The target is a DUF306 domain-containing protein from Sphingomonas sanxanigenens: MTILLILAGCAAPPASQPTSPPPPPPTADAAGLTGIWAIKAIDNQPLEGAPATIAFAGDRVSGTTGCNRFNGSFQLAGDRLTIGALGTTRMACPPPLMQRETVLLARFAAPLAVSGGAAGTLTLTGTGGETVLLERQ

The starting binder is a nanobody: EVQLVESGGGLVQTGGSLRLSCTASGSISSLLFVGWYRQVPGTQYELVAGIFSGGGTIYEDSVKGRFTISRDNAKNTLYLQMNSLKPEDTGMYYCAGYSLRKKEYSWGQGTQVTVSS

In silico complex, binder last:
């Protein structure tokens, strides 16, 4: 007599399952992110005024908007960069720097695609096609 | 322009809690950023906490772990739950929102938080 097994595994697999396992998140150096980057442009407009930077080390991101310093964790899965909840210092700055800070941090608080360009540059691209140009320091 | 109205301030003893509310006249989810700033007399305005349009949060380092920001888009309301309050948390708390379309901030009138020792 054959043991009766419940073969529920023949049900259609969930449509949301990936067709292949995602790659493990790379370290910042594996994706070429490690180091300190100058933020050179937002949506192809060069930054004016106080310099802004972003740095990746291990699983941490940090930098300056030109007003406040910020920090957070990050994950990189393929070209998809995700930055977790941000911490910040507490300076108030003139309105142009406050606005720039808000826009930059909003970009970092949303999913980004990382792509290379000219040597020593990276572009971070938002889901709406917004860009941030980075240049290695 | 989105109008912002704060409430929920008051007097509380050290270690106590308060919950601030900020109600917007328009859709709060349309703001690139909405958050809380505070001013202590004789000081500049300082960011306390905020939420970006995509849902990401930011906290000033000294309040992280004690304060929790949240947003209810259906009620057009931003909340700040303030726990383990300290005398240095005393100040006027302002709700502010940034409109990317208008490229400008809107500010509330403020609500006083006083933490006694």
């Amino acid at each position: 007599m054959t043991i009766l097994l419940i073969l529920a595994g023949c049900a259609a697999p969930p449509a949301s399952q990936p067709t292949s396992p995602p790659p493990p998140p790379p370290t910042a150096d594996a994706a070429g992110l490690t180091g300190i980057w100058a933020i050179k442009a937002i949506d192809n407009q060069p930054l004016e005024g106080a310099p802004a930077t972003i740095a990746f080390a291990g699983d941490r991101v940090s930098g300056t908007t030109g007003c406040n310093r910020f920090n957070g964790s990050f994950q990189l899965a393929g070209d998809r960069l995700t930055i977790g909840a941000l911490g910040t210092t507490r300076m108030a700055c003139p309105p142009p720097l406050m606005q720039r800070e808000t826009v930059l941090l909003a970009r970092f608080a949303a999913p980004l695609a990382v792509s290379g360009g000219a040597a020593g540059t990276l572009t971070l691209t938002g889901t709406g096609g917004e860009t941030v140009l980075l240049e290695r320091q | 322009e989105v109008q912002l109205v704060e409430s929920g301030g008051g007097l509380v003893q050290t270690g106590g809690s308060l919950r601030l509310s900020c109600t917007a006249s328009g859709s709060i989810s349309s703001l690139l950023f909405v958050g809380w700033y505070r001013q202590v007399p004789g000081t500049q305005y300082e960011l306390v906490a905020g939420i970006f349009s995509g849902g990401g949060t930011i906290y000033e380092d000294s309040v992280k772990g004690r304060f929790t920001i949240s947003r209810d888009n259906a009620k057009n309301t931003l909340y700040l739950q303030m726990n383990s309050l300290k005398p240095e948390d005393t100040g006027m708390y302002y709700c502010a929102g940034y409109s990317l379309r208008k490229k400008e901030y809107s500010w509330g009138q403020g609500t006083q938080v006083t933490v006694s020792s």

The site on the target combines a helical stretch, from M98 to A109, with a strand around L86 and T88 that leads into a loop carrying R90. Numbering is sequential along each chain, with no antibody scheme applied. All structures and binding changes here are computed by a model, not measured.

Round 1. What's I58T likely to do to binding? Prediction: likely diminish it greatly.

In the starting binder, I58 of CDR2 rests against the target's L86 and T88. With threonine, the model finds no reliable binding arrangement. The smaller, more polar side chain probably covers this strand poorly. The starting design remains the current lead.

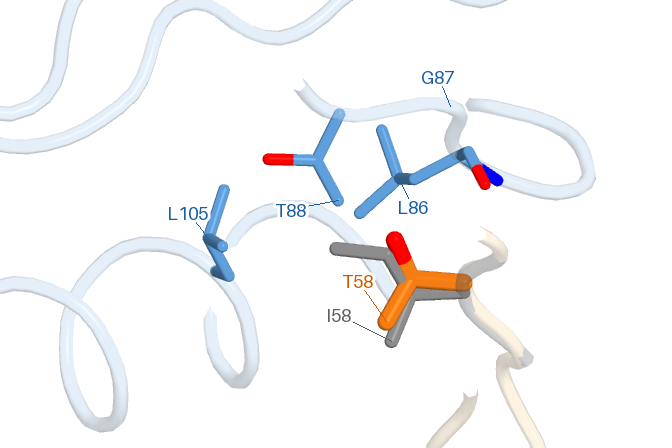
I58T is overlaid on the earlier pose, with the old side chain in gray, the new one in orange and target residues L86, G87, T88 and L105 in blue. In every panel, a dashed line is a polar contact in that particular model; the text counts only contacts that most of the models share.

Round 2. Is binding preserved in the L100D variant? Prediction: preserved and improved.

L100, in the binder's CDR3, only grazes the target's V103. Aspartate keeps that light touch and also brushes the target's R107. Little packing is sacrificed, and a negative charge near arginine plausibly helps. L100D joins the current lead.

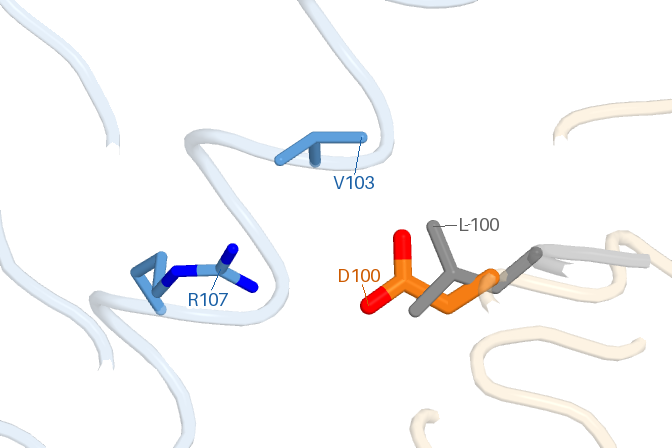
L100D is shown with target residues V103 and R107.

Round 3. Would Y105S hurt the binder's grip? Prediction: yes, it would weaken binding severely.

This CDR3 tyrosine lies against the target's M98 and Q99, hydrogen bonding to T102 and the M98 backbone. The serine variant cannot be placed with confidence. Serine keeps a hydroxyl, but presumably lacks the reach and surface of the ring. Tyrosine stays.

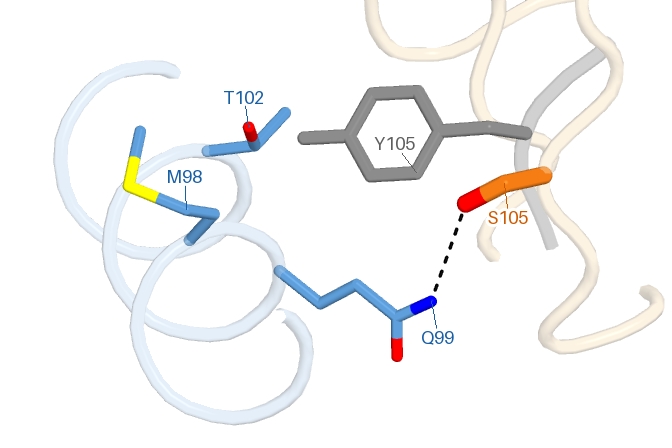
Y105S is shown with target residues M98, Q99 and T102.

Round 4. Does D100F improve, impair or maintain binding? Prediction: likely impairs it badly.

Phenylalanine presses more fully on the target's V103 but gives up the touch on R107. Elsewhere, binder residues Q44 and Y105 lose hydrogen bonds to the target backbone at C93 and M98. The added packing apparently cannot repay the lost charge and disturbed contacts, so the lead keeps D100.

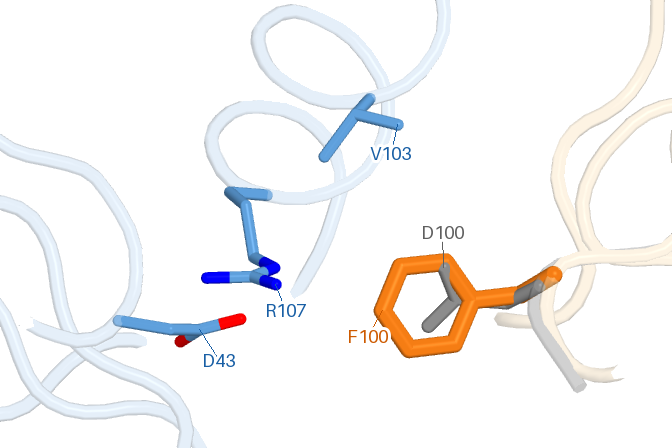
D100F appears beside target residues D43, V103 and R107.

Round 5. Does F52L impair binding? Prediction: yes, by a wide margin.

F52 in CDR2 covers a hydrophobic patch formed by the target's L105, A106 and A109. Leucine is hydrophobic too, yet yields no dependable complex. A surface rich in small alanines may need a broad ring to cover it. The substitution is dropped.

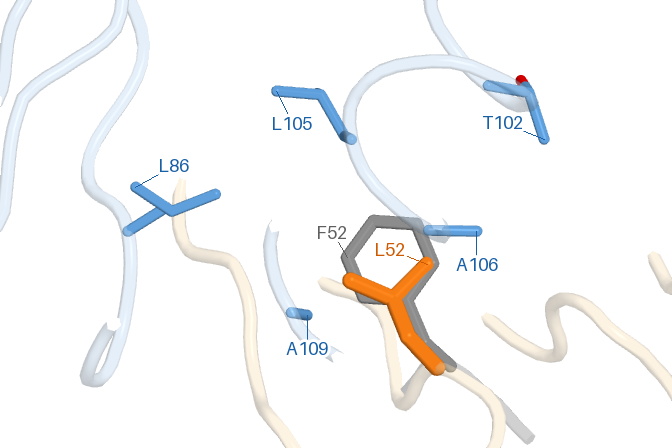
F52L appears beside target residues L86, T102, L105, A106 and A109.

Round 6. What's D100P likely to do to binding? Prediction: likely diminish it.

Aspartate's light contacts with the target's V103 and R107 disappear, and proline makes no lasting ones of its own. It removes the charge and restricts the loop's backbone, and either could matter. The lead is unchanged.

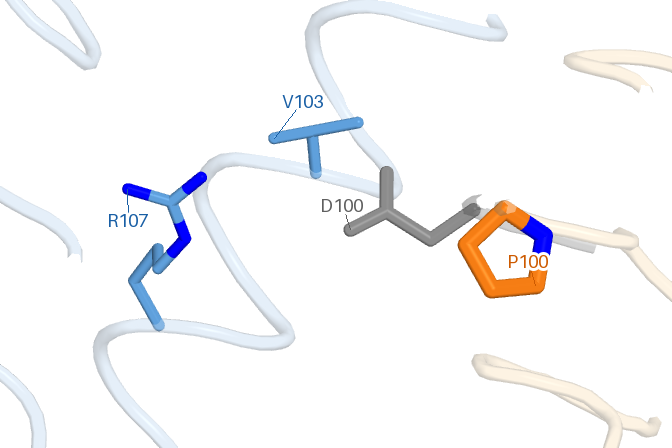
D100P is shown with target residues V103 and R107.

Round 7. Is binding preserved in the D100A variant? Prediction: no, it's reduced.

Alanine also loses steady contact with the target, without proline's constraint or phenylalanine's bulk. With leucine, phenylalanine, proline and alanine all trailing aspartate, the negative charge looks like the useful feature. D100 stays.

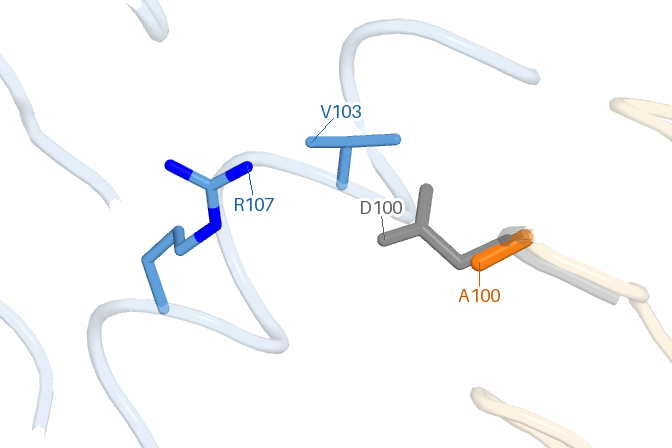
D100A is shown with target residues V103 and R107.

Round 8. Would Y105I hurt the binder's grip? Prediction: yes, it would weaken binding greatly.

Tyrosine offers both packing and hydrogen bonds around the target's M98, Q99 and T102. Isoleucine leaves the model unsure where the binder sits, which suggests that a branched hydrophobic group cannot stand in for the flat ring. It is not carried forward.

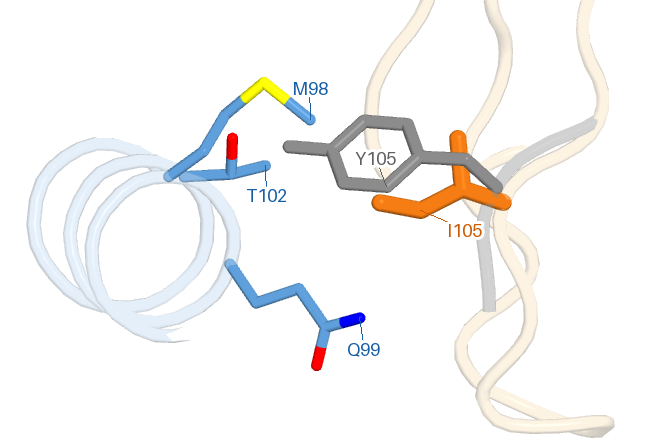
Y105I is overlaid on the earlier pose beside target residues M98, Q99 and T102.

Round 9. Does Y98S improve, impair or maintain binding? Prediction: likely impairs it severely.

The binder's Y98, another CDR3 aromatic, spans Q99, T102 and V103 on the target helix. No convincing arrangement emerges with serine, probably because so much packing surface is gone. The lead keeps Y98.

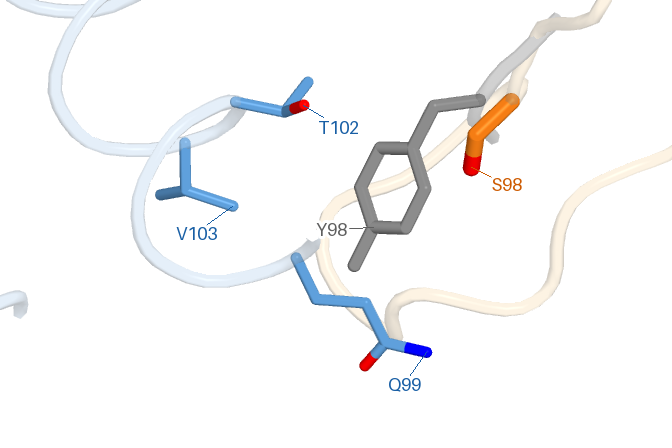
Y98S is overlaid on the earlier pose beside target residues Q99, T102 and V103.

Round 10. Does L32A impair binding? Prediction: yes, heavily.

L32 in CDR1 nestles against the target's V103 and A106, about a helical turn apart. Alanine is likely too short to bridge them, and the variant has no trustworthy modelled placement. Leucine stays.

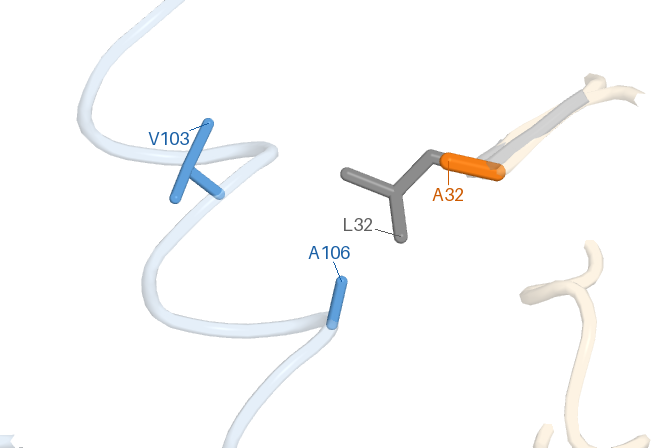
L32A is overlaid on the earlier pose beside target residues V103 and A106.

Round 11. What's Y105F likely to do to binding? Prediction: likely enhance it.

Removing the hydroxyl costs the hydrogen bonds to the target's T102 and M98, but the ring still meets M98 and Q99 and now rests on T102. The binder's D100 also gains a salt bridge to the target's R107. In exchange, binder Q44 loses its hydrogen bond to target C93, and binder D61 its packing against target T88.

Read alongside serine and isoleucine, this suggests that the ring is what position 105 needs. Y105F joins L100D in the current lead.

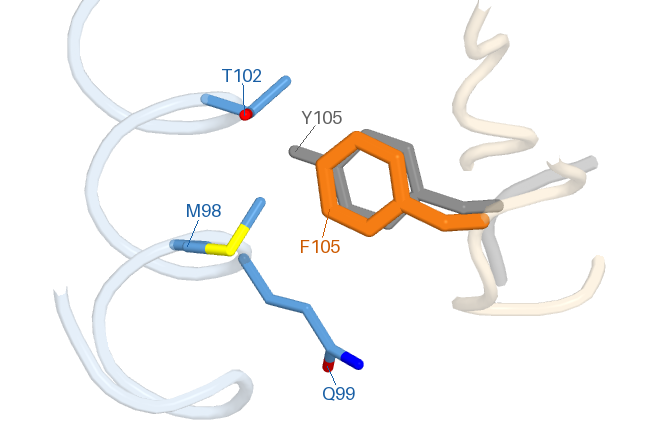
Y105F appears beside target residues M98, Q99 and T102.

Round 12. Is binding preserved in the Y98F variant? Prediction: preserved and improved.

Phenylalanine contacts the same target residues as tyrosine: Q99, T102 and V103. Nearby, the binder's K103 now leans on V103, although like charges also draw together, binder K103 with target R107 and binder D100 with target D43. A less polar ring may suit this spot, but these mixed changes don't clearly explain the gain. Y98F is carried forward.

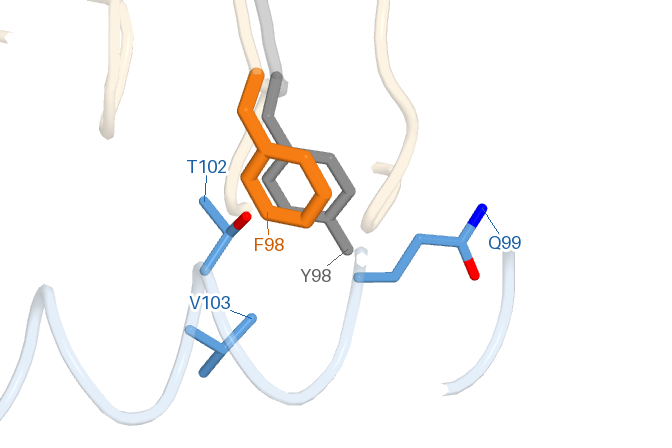
Y98F appears beside target residues Q99, T102 and V103.

Round 13. Would F33I hurt the binder's grip? Prediction: yes, it would weaken binding.

Both side chains at this CDR1 position touch the target's T102. The binder's K103 loses its packing against target V103, while its Q44 and E46 gain contacts with target C93 and R90. Ring shape may matter, though the contacts leave the cause unclear. F33 stays.

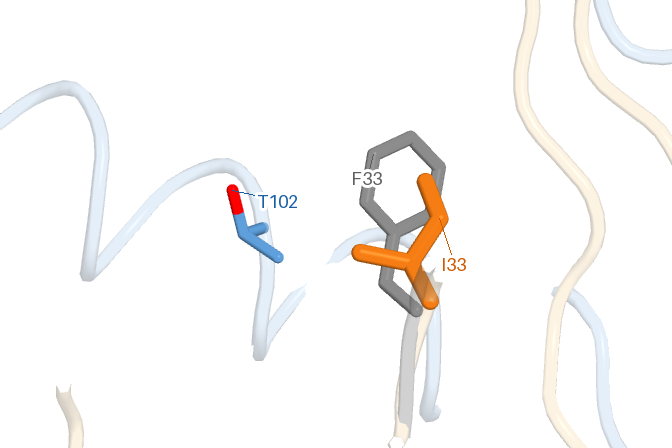
F33I is shown with target residue T102.

Round 14. Does F105Y improve, impair or maintain binding? Prediction: likely impairs it.

Restoring tyrosine, now alongside the binder's F98, trades packing on the target's T102 for a hydrogen bond. Binder D61 also gains a hydrogen bond to target N71. Polar groups must shed water to form such bonds, which may be why they bring no net benefit here. The lead keeps F105.

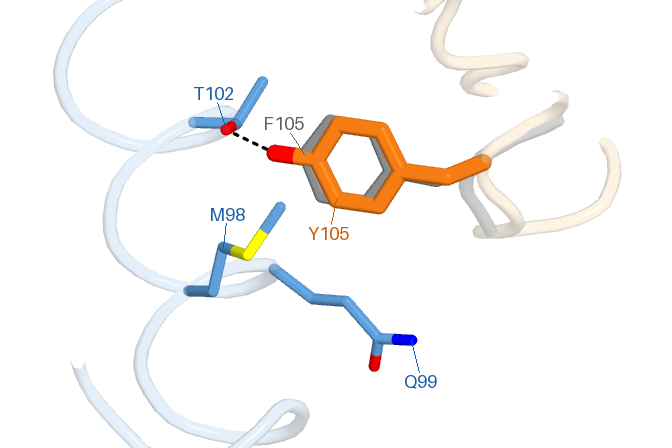
F105Y is shown with target residues M98, Q99 and T102.

Round 15. Does Y59P impair binding? Prediction: yes, greatly.

Y59 in CDR2 pairs its backbone with that of the target's L86 and T88. Proline, which has no amide hydrogen to donate, loses this pairing and contacts target R90 instead. The binder's T57 and I58 also lose contacts with L86, while its Y45 and L47 form new backbone bonds to target A92 and R90. The binder appears to shift from the strand toward the loop. The substitution is dropped.

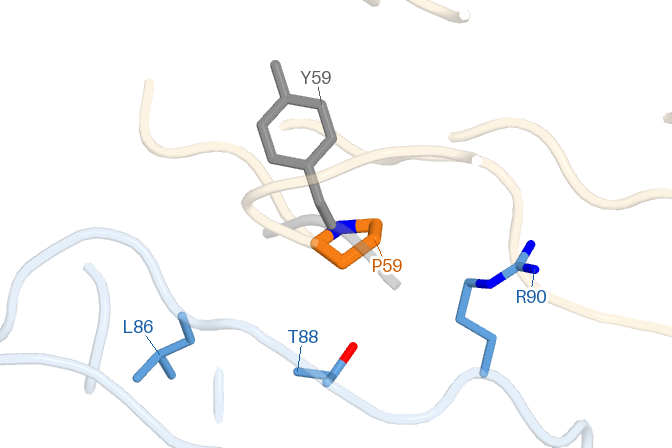
Y59P is shown with target residues L86, T88 and R90.

The best design is L100D+Y105F+Y98F, which has a confidently modelled interface and is predicted to bind far better than the start: EVQLVESGGGLVQTGGSLRLSCTASGSISSLLFVGWYRQVPGTQYELVAGIFSGGGTIYEDSVKGRFTISRDNAKNTLYLQMNSLKPEDTGMYYCAGFSDRKKEFSWGQGTQVTVSS

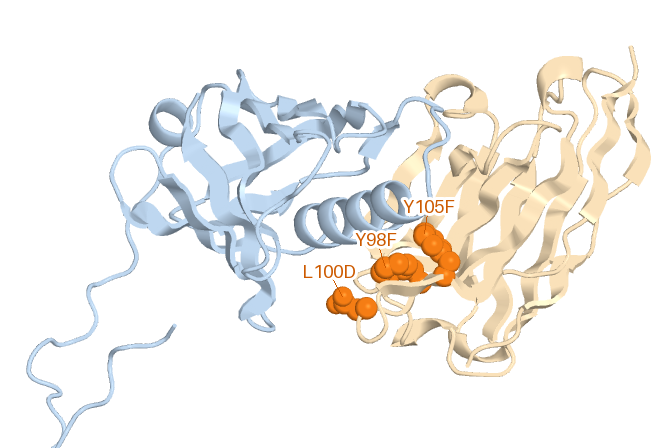
The final complex shows the target in pale blue and the binder in pale orange, with the substituted side chains as orange spheres.

So what does this target want? Along its helix, the predictions favor broad nonpolar cover from the binder: leucine at 32 and phenylalanine at 33, 52, 98 and 105. At the last two, phenylalanine is preferred to tyrosine. They also favor aspartate at binder position 100, within reach of the target's R107.

Along the target strand, they favor isoleucine at binder position 58 and a residue at 59 whose backbone can pair with L86 and T88. The changes they count against are shrinking the hydrophobic contacts, replacing rings with aliphatic side chains, making position 100 nonpolar and putting proline in the paired strand.